A tyrosine on a strand near the target's C-terminus lay at the heart of the binding site, beside a helix from the other end of the chain. The target was a bacterial polymerase beta nucleotidyltransferase domain-containing protein, or possibly one domain of it, and the binder was a nanobody.

Target sequence: MTTEQQIVATFLPFAPEKIILFGSQAHGGNDEFSDIDLIIVYKTEKRFMDRLRDLYMAWNFSKAVDILAYTPDEFNMMIRENPFIQDAVANGKTLYARPH

Starting nanobody: QVQLQESGGGLVQAGGSLRLSCAASGSTISDNIVGWYRQAPGKEREFVATIVDEGSTHYADSVKGRFTISRDNAKNTVYLQMNSLKPEDTAVYYCAVLKPSEDEDVLFYDYWGQGTQVTVSS

The predicted pose of the binder on its target:
């Protein structure tokens, strides 16, 4: 299983709508020193910090990860209004999307 | 294009058992991640179980110890054995397979079956 498949498998239990890899890892390659940067979009009623706790607890790889966890409504607002998220999405790689 | 068909649903008394089947056609699913999900009326879809390979499975806390996901690659089929069923397990159950996408903007999509109804009476 590829690293991308392993990432998707790790977070499928949260029933995500989208998983996006961004930062240096989004361009492929085997950079062993770069963190994995993820945006995970899923429906939840939990507060932001509680989402992060759940997602970080699911992470079981030795490589460090940075996670941004948005609901679909929050994500749609962030891609309209937040330049960092706009850049992350524009230069990132969508690992998983739920079919429409 | 893969097509998934769930079967094995029905009406069962609390404490009973059912085995759901997810049969695939159009392509093999032996090397793919497959999951079971469920949706009760008026609720959002909920994760139930995934199988990554024969030794790697994951379960929702609400079903752990009662449900078992397995696969039979010769039959191109994934199963969900459901034991000690509760009225709270009542839902439409769907299987989904994760496959590489033909869309260059997305690496993986999941493809979904039509669902099978499970009803657990008290």
């Amino acid at each position: 299983m590829t690293t991308e498949q392993q990432i998707v498998a790790t977070f499928l239990p949260f029933a995500p709508e989208k998983i996006i890899l961004f930062g240096s890892q989004a361009h492929g390659g085997n950079d062993e020193f770069s963190d994995i940067d993820l945006i995970i979009v899923y429906k939840t009623e939990k507060r932001f910090m509680d989402r992060l706790r759940d997602l970080y607890m699911a992470w079981n790889f030795s490589k460090a990860v940075d996670i941004l966890a948005y609901t679909p409504d929050e994500f749609n607002m962030m891609i309209r209004e937040n330049p960092f998220i706009q850049d992350a999405v524009a230069n990132g790689k969508t690992l998983y999307a739920r079919p429409h | 294009q893969v097509q998934l068909q769930e079967s094995g649903g029905g009406l069962v008394q609390a404490g009973g058992s059912l085995r759901l089947s997810c049969a695939a056609s159009g392509s093999t699913i032996s090397d793919n991640i497959v999951g079971w999900y469920r949706q009760a009326p008026g609720k959002e879809r909920e994760f139930v179980a995934t199988i990554v390979d024969e030794g790697s499975t994951h379960y929702a806390d609400s079903v752990k110890g009662r449900f078992t996901i397995s696969r039979d690659n010769a039959k191109n089929t994934v199963y969900l054995q459901m034991n000690s069923l509760k009225p709270e397990d009542t839902a439409v159950y769907y299987c989904a397979v994760l496959k590489p996408s033909e869309d260059e903007d997305v690496l993986f999509y999941d493809y979904w079956g039509q669902g099978t109804q499970v009803t657990v009476s008290s």

All structures and outcomes were computed rather than measured, with each effect judged by comparing predicted interfaces. Numbering ran sequentially along each chain, without an antibody scheme.

The nanobody's third binding loop, CDR3, paired with that strand through backbone hydrogen bonds to target Thr94, Leu95 and Ala97, and packed against the tyrosine, Tyr96. Every mutation was made in the nanobody, and each design was built from and compared with the best so far, called the reference.

The first design combined p.Leu98Thr, p.Leu107Val and p.Phe108Ser. Leu98 had packed against target Val8 and Tyr96, while Leu107 and Phe108 had supplied the strand pairing and touched target Glu4 and Leu95. Predicted binding was greatly reduced. No reliable binding arrangement emerged, perhaps because shrinking three hydrophobic side chains removed too much buried surface.

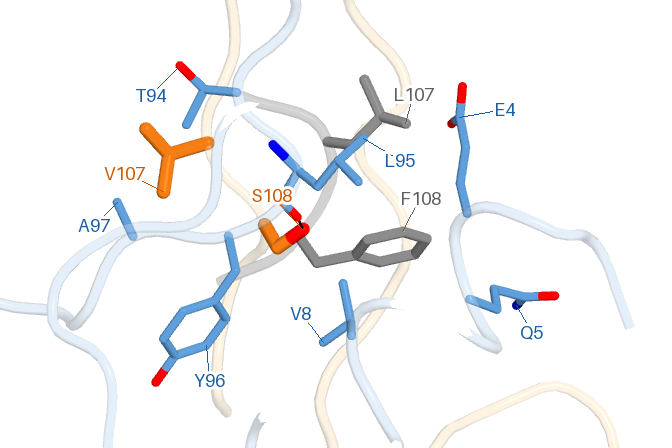
Mutations p.Phe108Ser and p.Leu107Val near target Glu4 and Leu95, with old side chains gray, new ones orange and target residues blue. In every panel, a dashed line is a polar contact in that particular model; only those that persist from model to model count as bonds in the text.

Next came p.Leu98Ile, p.Asp105Met and p.Tyr109Asn. Leu98 had rested on target Val8 and Tyr96, Asp105 had grazed Thr94, and Tyr109 had covered Ala97 and Pro99. Predicted binding was essentially unchanged, and the reference stayed. Ile98 met target Leu12 and Tyr96, while Met105 and Asn109 made only faint contacts. Keeping position 98 hydrophobic probably preserved its role.

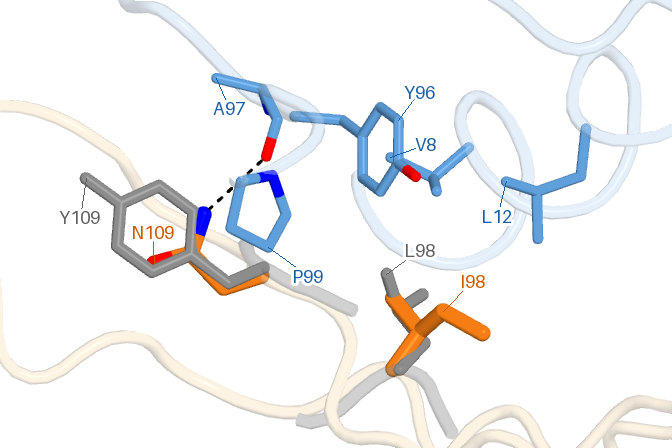
Mutations p.Leu98Ile and p.Tyr109Asn near target Leu12, Tyr96 and Pro99.

In p.Ile33Arg, p.Asp105Phe and p.Phe108Tyr, two CDR3 changes accompanied the replacement of a CDR1 isoleucine that had touched target Met1 and Ala9. This design was predicted to bind far worse and could not be placed with confidence. A long, charged arginine may have suited that nonpolar patch poorly, though its effect was not isolated.

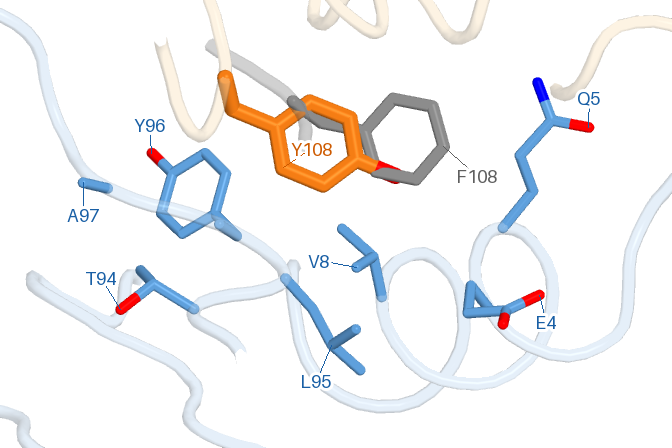
Mutation p.Phe108Tyr, overlaid on the reference pose, near target Glu4 and Gln5.

Another design carried p.Leu98Asn, p.Tyr109Trp and p.Asp110Lys. Leu98 and Asp110 had both contacted target Tyr96, the aspartate with a hydrogen bond, and Tyr109 had lain against target Ala97 and Pro99. The combination was expected to hurt badly. Its placement was uncertain, but disturbing two partners of Tyr96 at once was a plausible cause.

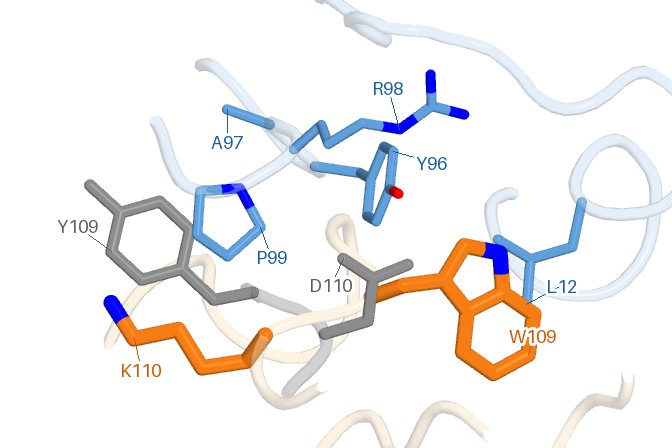
Mutations p.Asp110Lys and p.Tyr109Trp, overlaid on the reference pose, near target Tyr96 and Arg98.

Mutations p.Asp105Glu, p.Phe108Glu and p.Asp110Thr replaced residues that had met the target strand at Thr94, Leu95 and Tyr96, respectively. Predicted binding fell sharply, leaving no dependable pose. One possible reason was the exchange of a phenyl ring for a carboxylate beside the target's negatively charged Glu4.

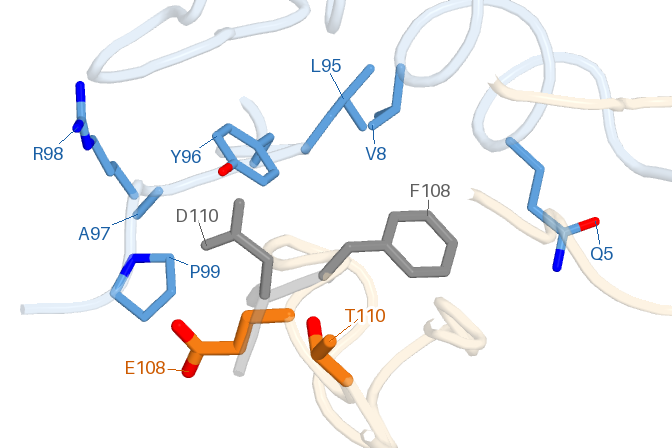
Mutations p.Phe108Glu and p.Asp110Thr near target Gln5, Leu95 and Tyr96.

On its own, p.Ile33Val shortened the CDR1 side chain that had packed against target Met1 and Ala9. Predicted binding improved, and this design became the reference. Val33 only brushed target Met1, Gln5, Ala9 and Leu12. Those contacts did not explain the gain, although a smaller hydrophobic residue may have fitted more easily against the helix.

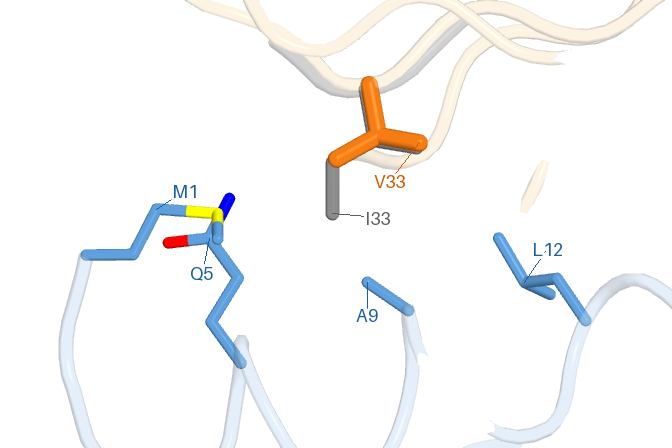
Mutation p.Ile33Val near target Met1, Gln5, Ala9 and Leu12.

The next design joined p.His58Trp, p.Val106Asn and p.Phe108Tyr. His58 in CDR2 had skimmed target Pro13, Val106 had sat against Thr94, Tyr96 and Ala97, and Phe108 against Glu4 and Gln5. It was predicted to bind much worse, with no trustworthy complex. A polar amide at 106 or extra bulk at 58 could have been responsible.

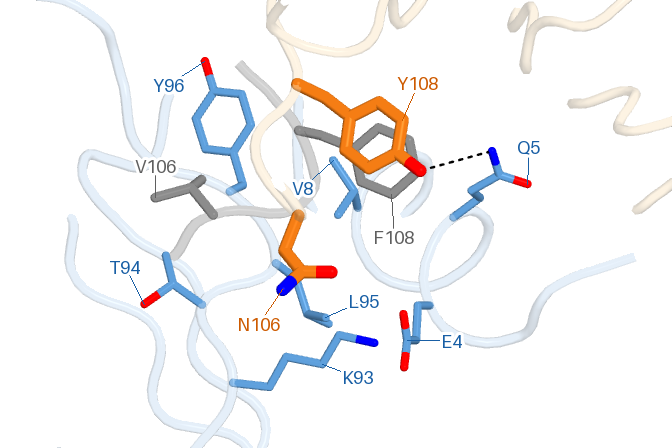
Mutations p.Phe108Tyr and p.Val106Asn near target Glu4, Thr94 and Tyr96.

Of the residues altered by p.Val34Ser, p.Asp105Glu and p.Tyr109Gln, Val34 had made no consistent contact, Asp105 had grazed target Thr94, and Tyr109 had leaned on target Ala97. Predicted binding was severely reduced, and the pose became uncertain. The old contacts offered little explanation, but Val34 might have supported the nanobody's own fold.

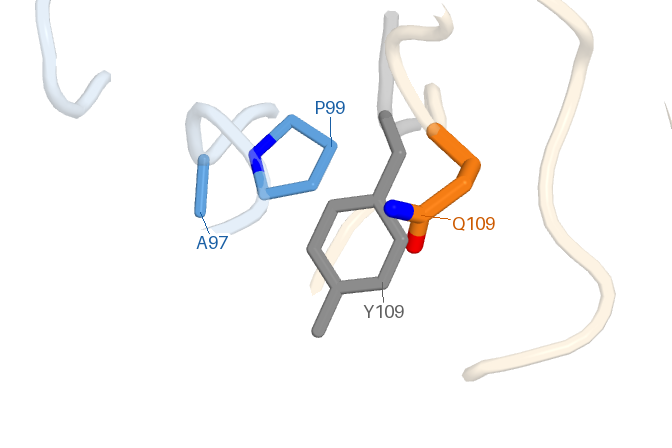
Mutation p.Tyr109Gln, overlaid on the reference pose, near target Ala97 and Pro99.

With p.Leu98Thr, p.Leu107Phe and p.Phe108Ile, the changes fell again on the leucine facing target Val8 and Tyr96 and on both strand-pairing residues. They were expected to hurt greatly, and no convincing arrangement was found. The first design had also contained Thr98, which cast suspicion on that small polar residue without proving it responsible.

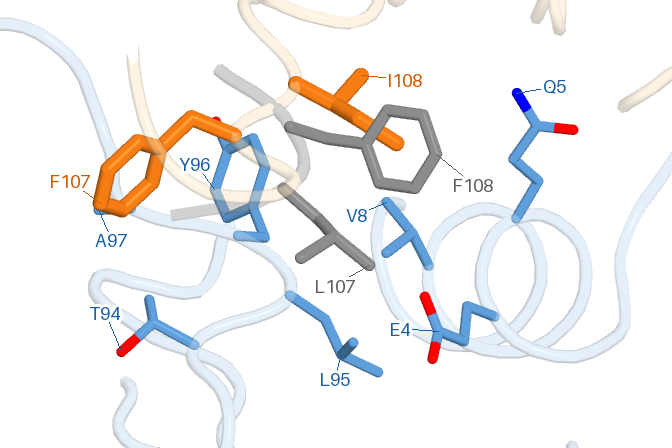
Mutations p.Phe108Ile and p.Leu107Phe near target Glu4, Thr94 and Leu95.

Then came p.Gly55Ser, p.Glu104Pro and p.Asp110Leu. Of the three old residues, only Asp110 had steadily touched the target, at Tyr96. The design was predicted to bind better and became the reference. Leu110 gave up the hydrogen bond but packed against target Leu12 and Tyr96, and binder Arg45 no longer sat close to the like-charged target Arg98. Added hydrophobic burial, less repulsion or a loop stiffened by proline could each have contributed.

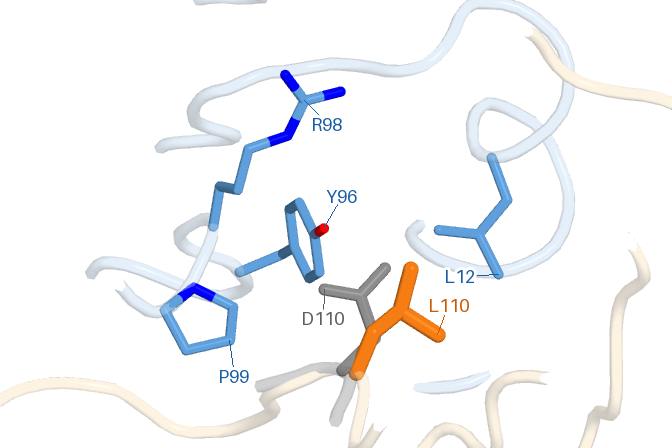
Mutation p.Asp110Leu near target Leu12, Tyr96 and Arg98.

The single mutation p.Val106Pro replaced the valine lying against target Thr94, Tyr96 and Ala97. Predicted binding dropped steeply. Proline kept those partners, although binder Tyr109 lost its packing against target Ala97. Because proline restricts the backbone and lacks an amide hydrogen, it may have strained the adjoining strand pairing.

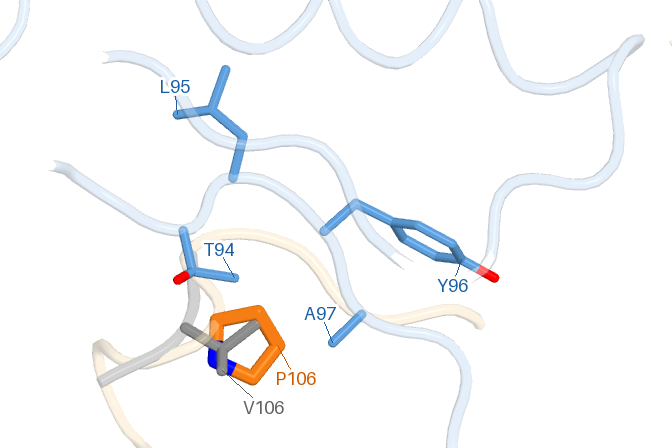
Mutation p.Val106Pro near target Thr94, Tyr96 and Ala97.

A further design combined p.Val33Ala, p.Leu107Thr and p.Phe108Tyr. Val33 had touched target Met1 and Ala9, and the other two had paired with the strand and met target Glu4. Predicted binding was about the same, so the reference was kept. Ala33 made a backbone hydrogen bond to target Gln5, while the Thr107 and Tyr108 side chains bonded to the target's Thr94 backbone and Thr2, respectively. These bonds may have offset lost packing, and Tyr108 alone now seemed unlikely to explain the earlier losses.

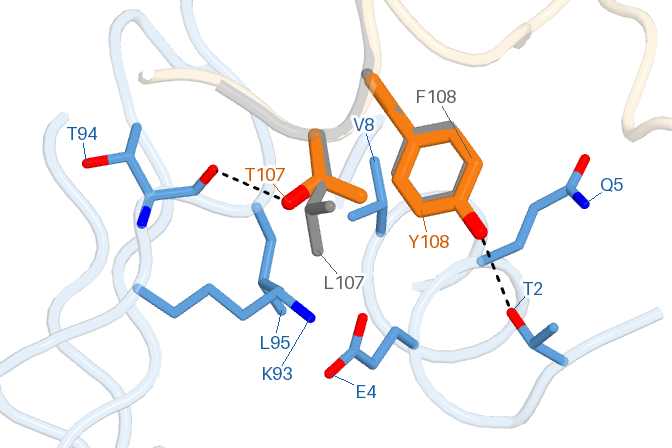
Mutations p.Phe108Tyr and p.Leu107Thr near target Thr2, Glu4 and Thr94.

Alone, p.Phe108Leu removed the ring that had rested on target Glu4 and Gln5. It was expected to make little difference and was not carried forward. Leu108 packed against target Gln5 and Val8 and kept the backbone bond to Leu95, suggesting that an aromatic ring was dispensable.

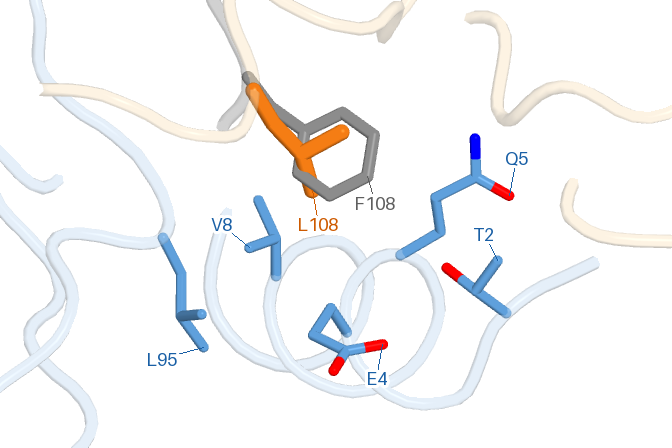
Mutation p.Phe108Leu near target Gln5, Val8 and Leu95.

In CDR2, p.Val52Asn changed a valine that had packed against target Met1. This design was predicted to bind worse. Asn52 hardly reached the methionine, and its polar amide was probably a poor match for that nonpolar side chain.

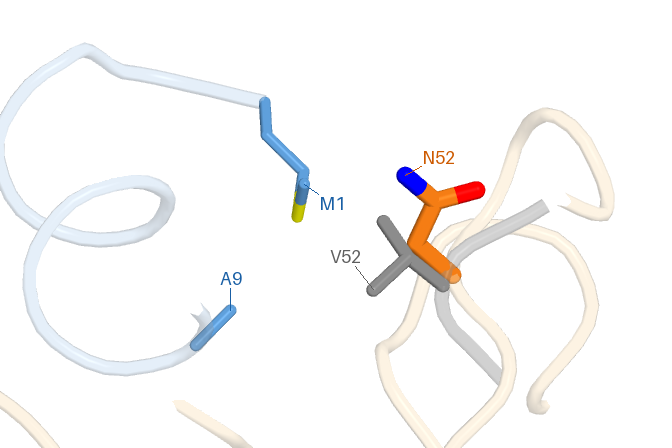
Mutation p.Val52Asn near target Met1 and Ala9.

The reversion p.Ser55Gly arrived with p.Ser56Asn and p.Tyr109Thr. Neither serine had held a steady contact, whereas Tyr109 had covered target Ala97 and Pro99. Predicted binding improved, making this the reference. Thr109 hydrogen-bonded to the backbone of target Ala97, and Asn56 brushed target Gln6. Binder Asp31 and Val33 also engaged target Gln5, and framework Phe47 reached target Leu12. Either the added strand bond or closer seating on the helix could have explained the gain.

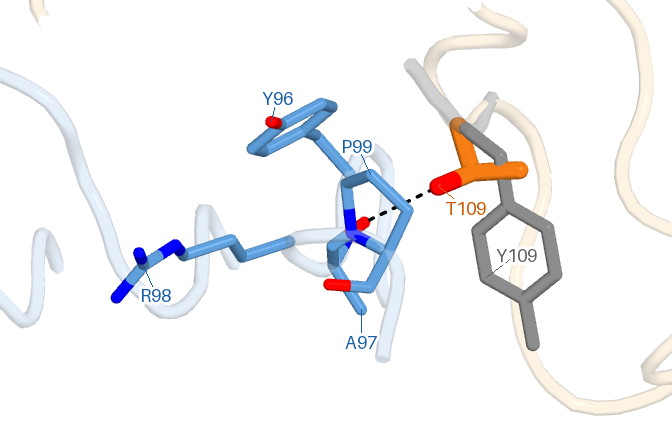
Mutation p.Tyr109Thr near target Tyr96, Ala97 and Pro99.

Mutations p.Asp31Gln, p.Leu98Asp and p.Asp105Thr followed. Asp31 had made a backbone bond to target Gln5, Leu98 had packed against Val8 and Tyr96, and Asp105 had grazed Thr94. Predicted binding was greatly reduced. Positions 31 and 105 kept their contacts, but Asp98 traded its packing for a hydrogen bond to target Gln5, and a salt bridge between binder Glu44 and target Lys43 disappeared. Placing a charge against a hydrophobic patch was the likeliest cause.

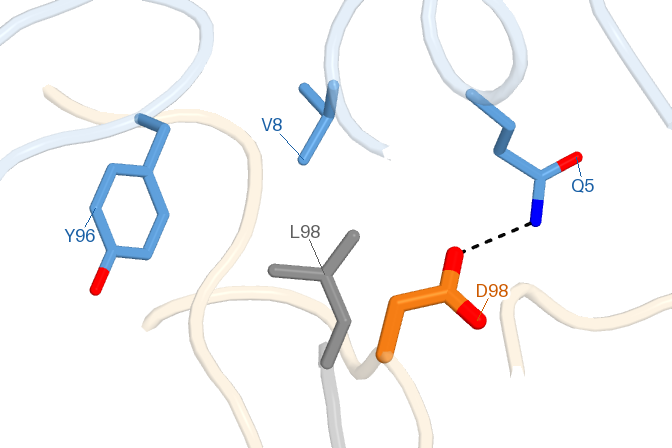
Mutation p.Leu98Asp near target Gln5, Val8 and Tyr96.

The best design overall carried p.Ile33Val, p.Ser56Asn, p.Glu104Pro, p.Tyr109Thr and p.Asp110Leu, and was predicted to bind far better than the starting nanobody, with a confidently modelled interface.

Final nanobody: QVQLQESGGGLVQAGGSLRLSCAASGSTISDNVVGWYRQAPGKEREFVATIVDEGNTHYADSVKGRFTISRDNAKNTVYLQMNSLKPEDTAVYYCAVLKPSEDPDVLFTLYWGQGTQVTVSS

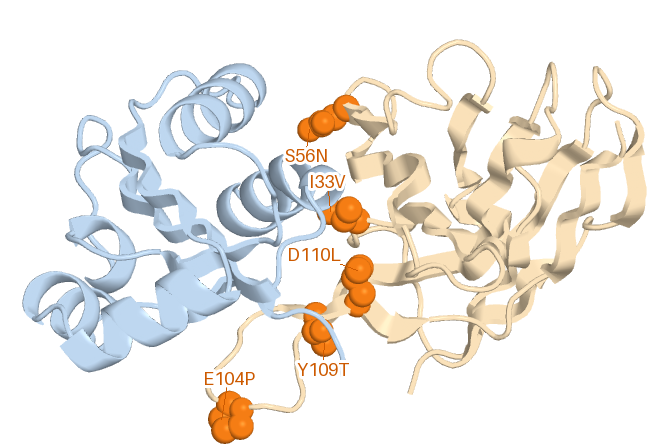
The final complex, with the target pale blue, the binder pale orange and side chains that differ from the start as orange spheres.

The predictions favored a binder whose CDR3 backbone paired with the target strand at positions 107 and 108, while hydrophobic Leu98, Val106 and Leu110 surrounded target Tyr96. Binder position 108 accepted phenylalanine or leucine. Alongside other mutations, Ile98, Thr107 and Tyr108 were tolerated, and a small hydrogen-bonding threonine suited 109. Facing the target's N-terminus and helix, valine was preferred at binder positions 33 and 52, with framework Phe47 adding packing and Glu44 a salt bridge. The clearest things to avoid were proline at 106 and asparagine at 52. Less certainly, since they came in combinations, the predictions also disfavored polar or charged residues at 98, serine or glutamate at 108, and arginine at 33.